Antibody Fv variants against nitrogen regulatory protein P-II

This site on nitrogen regulatory protein P-II from Gammaproteobacteria mixes charge with nonpolar surface. Lysines and histidines on its helices lie near aspartates in its loops, with leucines and methionines among them. A binder has to cover the nonpolar parts while offering partners to the polar groups that it shields from water.

Target sequence: MNIKKITAIINEMQLDNVAKALCAHGVKGFTIHPVSGRGSYCNTYSKDGLVTHKQIEVYTTDVHAQKVAHLIMKTADLGLDSEGLVAITSVDELLWVYQQTAAQISDFNFIDTLRDSS

Starting antibody Fv: VH: EVQLLESGGGLVQPGGSLRLSCAASGFTISSYEMSWVRQAPGKGLEWVSSIWNLNDITYYADSVKGRFTISRDNSKNTLYLQMNSLRAEDTAVYYCARDGRGSKKKDSGMDVWGQGTTVTVSS VL: QAVLTQPASLSASPGASASLTCTLRSGLDAATQHIYWYQQKPGSPPQYLLRYLAEEYKQQGSGVPSRFSGSKDASANAGILLISGLQSEDEADYYCMIDLVEYYVFGGGTKLTVL

Co-folded model of the target and the binder:
Amino acid sequence: MNIKKITAIINEMQLDNVAKALCAHGVKGFTIHPVSGRGSYCNTYSKDGLVTHKQIEVYTTDVHAQKVAHLIMKTADLGLDSEGLVAITSVDELLWVYQQTAAQISDFNFIDTLRDSS
Amino acid sequence: EVQLLESGGGLVQPGGSLRLSCAASGFTISSYEMSWVRQAPGKGLEWVSSIWNLNDITYYADSVKGRFTISRDNSKNTLYLQMNSLRAEDTAVYYCARDGRGSKKKDSGMDVWGQGTTVTVSS
Amino acid sequence: QAVLTQPASLSASPGASASLTCTLRSGLDAATQHIYWYQQKPGSPPQYLLRYLAEEYKQQGSGVPSRFSGSKDASANAGILLISGLQSEDEADYYCMIDLVEYYVFGGGTKLTVL
């Protein structure tokens, strides 16, 4: 069982939706920070040719990684060219600072069924 | 010319099985999310199942979960729906559909549909 | 309770406009959902018309006339398909759909009659 890092760069307009979707699917935690970048249509971006996006980083298992990526891809889609990406990379080892131990499979979860929000 | 052609429908008794096929031409099936959508006689559209293009994640409507299996054979450019434990309420025209977000096109709904294949489940 | 609710039928005169509604159930927010619209004529498969999230995030299907457009009614939690300048060929069944990632969900459909 291998640990994977999901890195998503998405339009900030969809950040709240993606965060809610991850939480609803039992994703324990993720890190978000702003990034600046340049896509295919630089003249449609901000004042200096760069667009402010959000980077989301999720650690999960290889069993869940494709489903996490799928969730982010579908939730973040605005139908625009060059709007965002999702990368899946291998992690050699993930260590918890508080526990001073390596991460285990049981530290991660993904719930396949969309929760009824009624 | 982009086309989808369903086949494999027919008359089957309750509890029986059928395998539907959907042959794609004019595009590569592995580049697109593919879906099955059915329509019972005189009724509306009901989504049945989808297979995601990037990693073959599959999803099913609750009404068919555990009985139907979506799959594809990229070497034959063909989508399949294996239907087991068929019930009378499965009687419908079954459409194969492509999600339009394949490559360069900006279409994002189910932009290509087949003509459908009819499944009748009756004793 | 249905996820998407559409009126069963609607009638309008040639040259007029028709507004077809697609209401999301409580717990879903139309403001954050892409609403997909499809047209189906008798004996034919559905055809994709358009998708609408917001004016900046909308997409017209290939070959679909500009008289078809999407919008939303926030007070009703609904997507709207607007058809202006109605023509007799617009008589069809119209379905809305949303992508909930694990499910695509269709509305029950609206039969539009052009009288």

The structures and binding effects described here are model predictions, and experiments might show something different. The prefixes H: and L: mark the binder's heavy and light chains, residues without a prefix belong to the target, and numbering runs sequentially along each chain. Each mutant is compared with the parent sequence, meaning the best design up to that point.

The first mutant, L:Tyr57→Trp + L:Glu102→Tyr, is predicted to bind more weakly. In the parent sequence, L:Tyr57 in CDR-L2 rests against the target's Met13, Leu78 and Leu80, while L:Glu102 in CDR-L3 hydrogen-bonds to His25 and lies against Asp112. The mutant cannot be placed reliably on the target, so its contacts are unknown. The larger rings may fit poorly, but the effects of the two edits cannot be separated, and neither is kept.

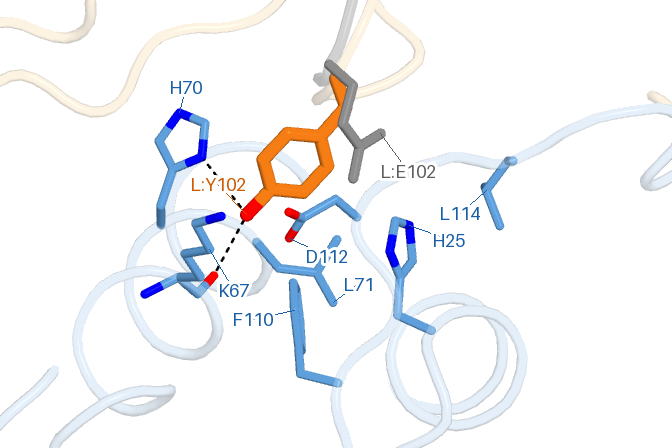
L:Glu102→Tyr, with the old side chain in gray, the new one in orange and target residues, including His25, His70 and Asp112, in blue. These views use one predicted model apiece and draw its polar contacts as dashes; the text counts only contacts that most of the models share.

L:Tyr104→His is predicted to diminish binding sharply and is dropped. This CDR-L3 tyrosine hydrogen-bonds to the target's Lys74, a helix residue that also forms salt bridges with H:Glu33 and L:Asp99. Histidine is shorter and may fail to reach the lysine's amino group, although there is no dependable model of the mutant complex to confirm this.

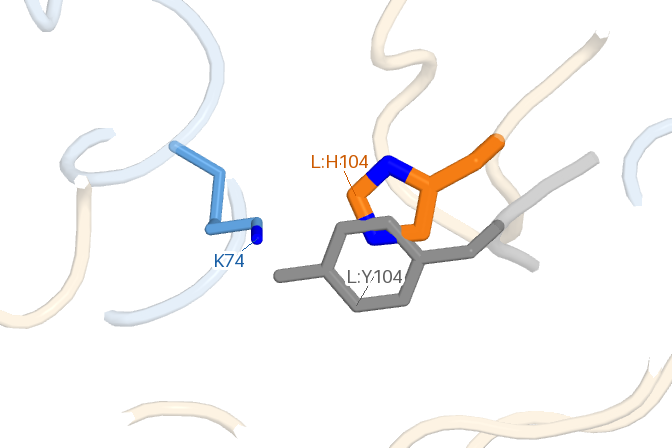
L:Tyr104→His beside the target's Lys74.

With L:Leu100→Ile, also in CDR-L3, the Fv is predicted to bind far worse. The leucine only grazes the target's Leu114, and the mutant's binding geometry is uncertain, so the contacts do not explain so large an effect. Isoleucine branches closer to the backbone and might distort the loop that presents L:Asp99 and L:Tyr104 to Lys74. Leucine stays.

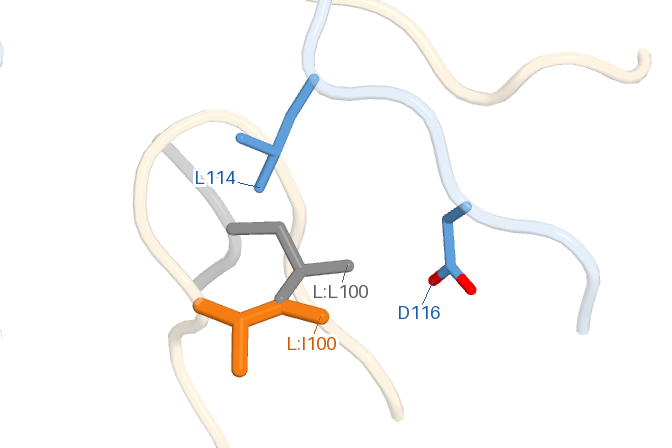
L:Leu100→Ile with the target's Leu114 and Asp116.

L:His34→Phe in CDR-L1 is predicted to boost binding. The histidine hydrogen-bonds to the backbone of the target's Asp77 and sits against Leu78. Phenylalanine gives up the hydrogen bond and keeps the leucine contact, while the framework residue L:Arg51 gains a salt bridge with Asp77. A nonpolar ring probably suits the leucine better, and the new charge pair may offset the lost bond. The edit enters the parent sequence.

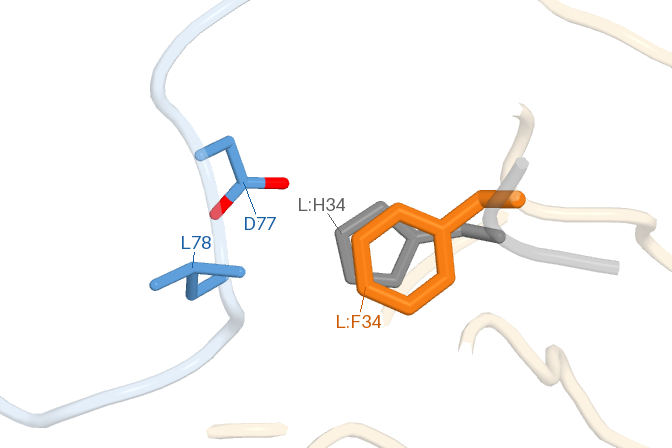
L:His34→Phe next to the target's Asp77 and Leu78.

The H:Asn55→Phe mutant is predicted to bind more tightly. At this CDR-H2 position, asparagine hydrogen-bonds to the target's Gln66. Phenylalanine instead lies along Gln66 and reaches Ile88 on a strand, and elsewhere L:Asp99 settles closer against Lys74. Covering nonpolar surface here seems to be worth more than a hydrogen bond that water could also supply. This edit is carried forward too.

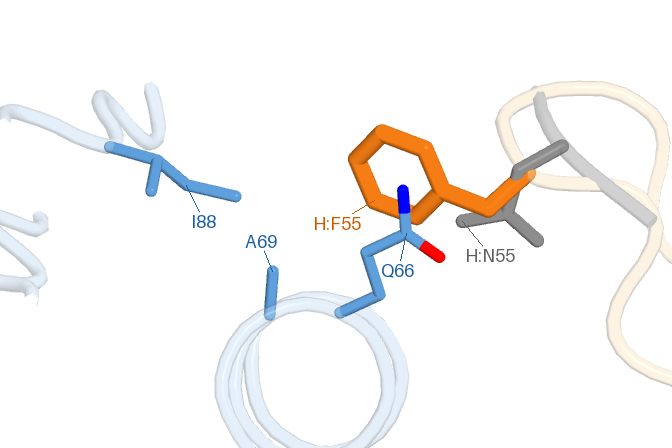
H:Asn55→Phe among the target's Gln66, Ala69 and Ile88.

H:Arg101→Asp + H:Lys106→Ser, both in CDR-H3, is predicted to be damaging. The arginine sits near the like charge of the target's Lys74 but forms a salt bridge with Asp77, and H:Lys106 makes only marginal contact with Asp81 in this parent sequence. Neither replacement holds a stable contact. The bridge from L:Arg51 to Asp77 also disappears, as does the close fit of L:Asp99 against Lys74. Making the binder more negative beside an acidic target loop is a plausible cause, though the cost cannot be assigned to either edit. Both are discarded.

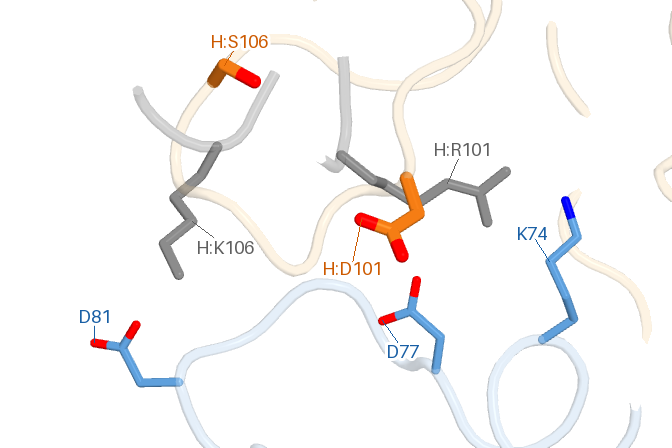
H:Arg101→Asp + H:Lys106→Ser with the target's Lys74, Asp77 and Asp81.

H:Phe55→Trp is predicted to be tolerated, leaving binding about the same. Tryptophan keeps the contacts with the target's Gln66 and Ile88 and adds Ala69, but H:Ile57 loses touch with Lys67 and L:Asp99 fits less closely against Lys74. These changes may cancel out. The position appears to accept either aromatic ring, and the parent sequence keeps phenylalanine.

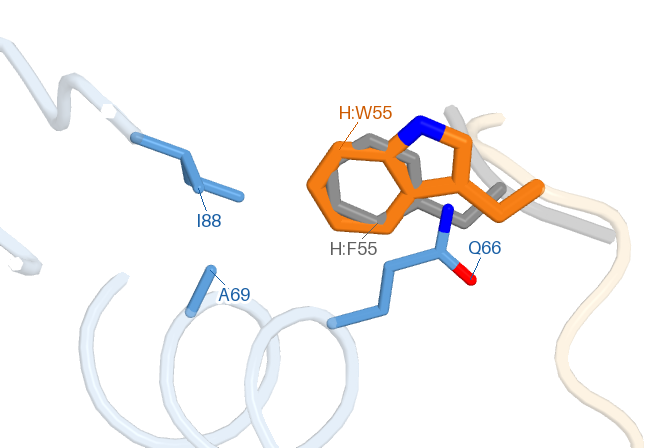
H:Phe55→Trp near the target's Gln66, Ala69 and Ile88.

After H:Trp52→His in CDR-H2, the design is predicted to bind worse. Tryptophan spans the target's His70 and Met73. Histidine stays against His70 and even hydrogen-bonds to it, but no longer reaches Met73. Packing is also lost between H:Phe55 and Ile88, H:Tyr59 and His70, and L:Asp99 and Lys74. The broad indole probably both covers the helix and supports its neighbours, which the new hydrogen bond cannot make up for. Tryptophan is retained.

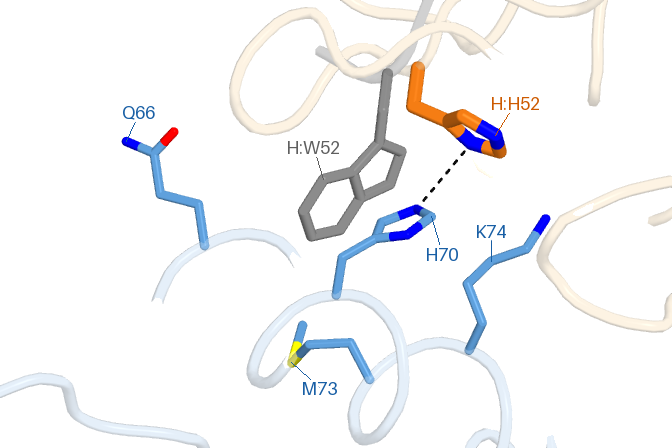
H:Trp52→His with the target's Gln66, His70, Met73 and Lys74.

H:Leu54→Phe + H:Ser108→Tyr is predicted to be advantageous. In CDR-H2, the leucine only brushes the target's Met73, and the phenylalanine has no lasting contact. In CDR-H3, the serine has no steady partner, whereas tyrosine lies against the target's Gly79. H:Lys106 also regains the salt bridge with Asp81 that it has in the starting design, and L:Gln59 gains a hydrogen bond to the backbone of Leu78. Glycine leaves the backbone open to a flat ring, which makes the tyrosine a plausible contributor, but neither edit is tested alone. Both join the parent sequence.

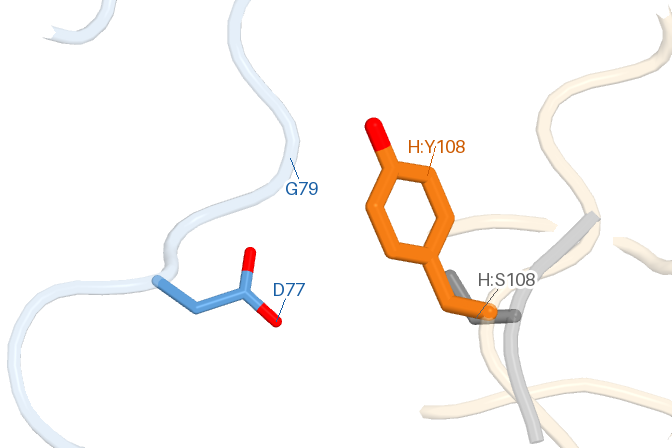
H:Ser108→Tyr beside the target's Asp77 and Gly79.

L:Thr32→Ser in CDR-L1 is predicted to leave binding essentially unchanged. Threonine rests against the target's Asn17, and serine, lacking the methyl group, hardly reaches it. That contact seems to contribute little. With no predicted gain from the edit, threonine remains.

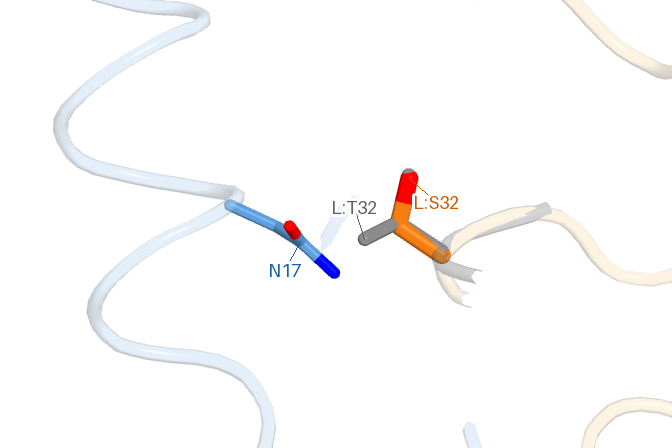
L:Thr32→Ser next to the target's Asn17.

The L:Glu102→Leu mutant is predicted to bind more weakly. Leucine still touches the target's His25 and Asp112 but cannot form the glutamate's hydrogen bond to His25. L:Thr32 also draws away from Asn17, and L:Asp99 loses its packing against Lys74. A polar partner for the histidine appears to matter here, even though it puts a carboxylate near Asp112. The edit is not kept.

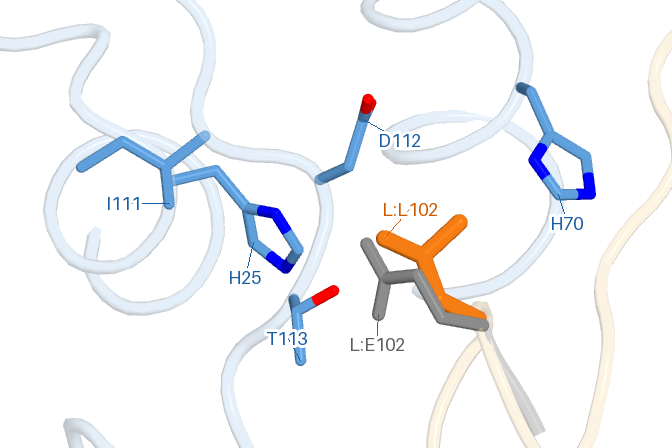
L:Glu102→Leu with target residues including His25, His70 and Asp112.

H:Arg101→Trp is predicted to diminish binding. Tryptophan removes the like-charge approach to the target's Lys74 and spreads over Met73, Lys74 and Asp77, but it forfeits the salt bridge with Asp77. Together with the earlier mutant carrying aspartate here, this suggests that the bridge outweighs the nearby repulsion and that extra packing does not replace it. Arginine stays.

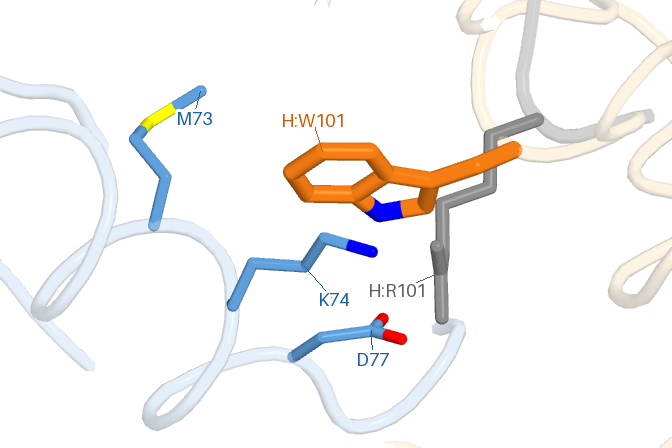
H:Arg101→Trp among the target's Met73, Lys74 and Asp77.

With H:Ile57→Leu + L:Val101→Leu, the Fv is predicted to bind worse. The CDR-H2 leucine meets the target's Gln66, Lys67 and His70, just as isoleucine does. In CDR-L3, however, valine's close fit against Leu71 and Lys74 gives way to glancing contacts with these and several surrounding residues. H:Tyr59 gains a hydrogen bond to His70, while packing loosens between L:Thr32 and Asn17 and between L:Asp99 and Lys74. The compact valine may suit this helical surface better, though the heavy-chain edit could share the cost. Both are set aside.

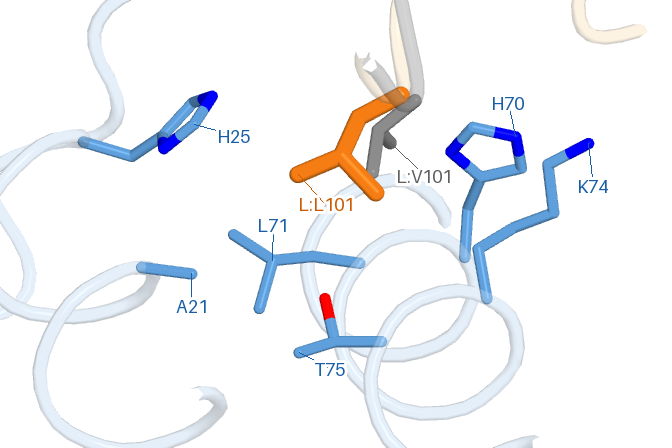
L:Val101→Leu with the target's Ala21, His25, His70, Leu71, Lys74 and Thr75.

H:Phe55→Trp + L:Tyr104→Ile is predicted to be damaging. Tryptophan again adds the target's Ala69 to its contacts, while isoleucine loses the tyrosine's hydrogen bond to Lys74 and finds no stable partner. H:Arg101 no longer sits close to Lys74, but the contacts of L:Thr32 with Asn17 and of L:Gln59 with the Leu78 backbone are lost. Because the tryptophan alone is about neutral in an earlier parent sequence, removal of the tyrosine is the likelier cause, consistent with the result for histidine there. Neither edit is adopted.

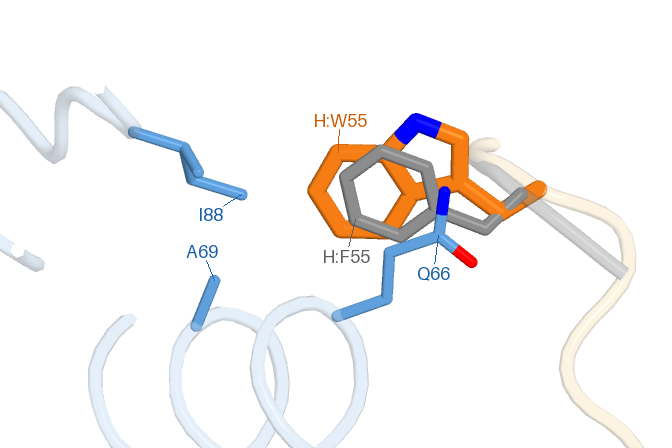
H:Phe55→Trp alongside the target's Gln66, Ala69 and Ile88.

The H:Tyr108→Phe mutant is predicted to bind about as well as the parent sequence. Either ring lies against the target's Gly79, which suggests that the hydroxyl adds little at this position. Tyrosine is kept.

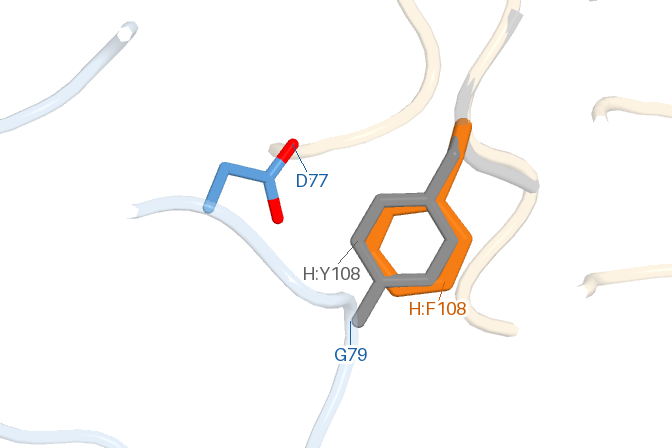
H:Tyr108→Phe near the target's Asp77 and Gly79.

The best design of the series carries H:Leu54→Phe + H:Asn55→Phe + H:Ser108→Tyr + L:His34→Phe. It is predicted to bind far better than the starting Fv, and its interface is modelled with confidence.

Its sequence: VH: EVQLLESGGGLVQPGGSLRLSCAASGFTISSYEMSWVRQAPGKGLEWVSSIWNFFDITYYADSVKGRFTISRDNSKNTLYLQMNSLRAEDTAVYYCARDGRGSKKKDYGMDVWGQGTTVTVSS VL: QAVLTQPASLSASPGASASLTCTLRSGLDAATQFIYWYQQKPGSPPQYLLRYLAEEYKQQGSGVPSRFSGSKDASANAGILLISGLQSEDEADYYCMIDLVEYYVFGGGTKLTVL

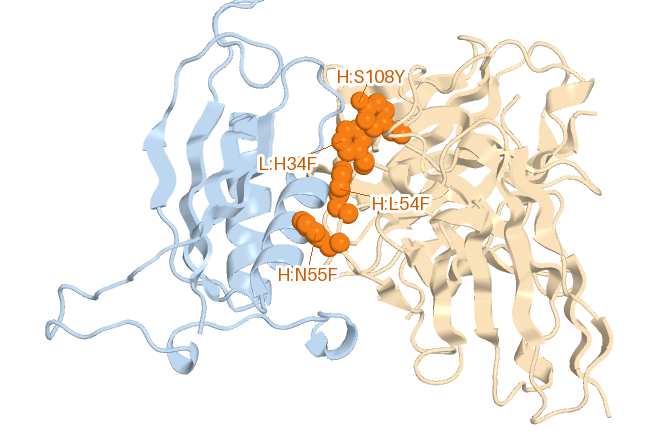
The whole final complex, with the target in pale blue, the binder in pale orange and the side chains that differ from the start as orange spheres.

The predictions favor a binder that gives this target's charged and polar groups specific partners. Lys74 takes carboxylates from H:Glu33 and L:Asp99 and a hydrogen bond from L:Tyr104. The acidic loop takes positive side chains, with H:Arg101 and L:Arg51 at Asp77 and H:Lys106 at Asp81, and His25 takes a hydrogen bond from L:Glu102. The framework's H:Asp62 also pairs with Arg115, although no mutant tests that contact.

Around these polar contacts, the predictions favor aromatic rings: tryptophan at H:52 over His70 and Met73, phenylalanine or tryptophan at H:55 toward Gln66 and Ile88, and phenylalanine at L:34 against Leu78. Tyrosine and phenylalanine serve about equally at H:108 over Gly79, with the caveat that the predicted gain there comes together with H:Phe54. L:Tyr57, H:Ile57 and L:Val101 cover further surface and are best left alone, on the evidence of paired edits only.

The predictions argue against removing positive charge from CDR-H3, shrinking H:Trp52, replacing L:Tyr104, or trading the polar contacts at H:101 and L:102 for nonpolar bulk. They also call for caution with conservative edits in CDR-L3, where even isoleucine in place of L:Leu100 is predicted to be very damaging.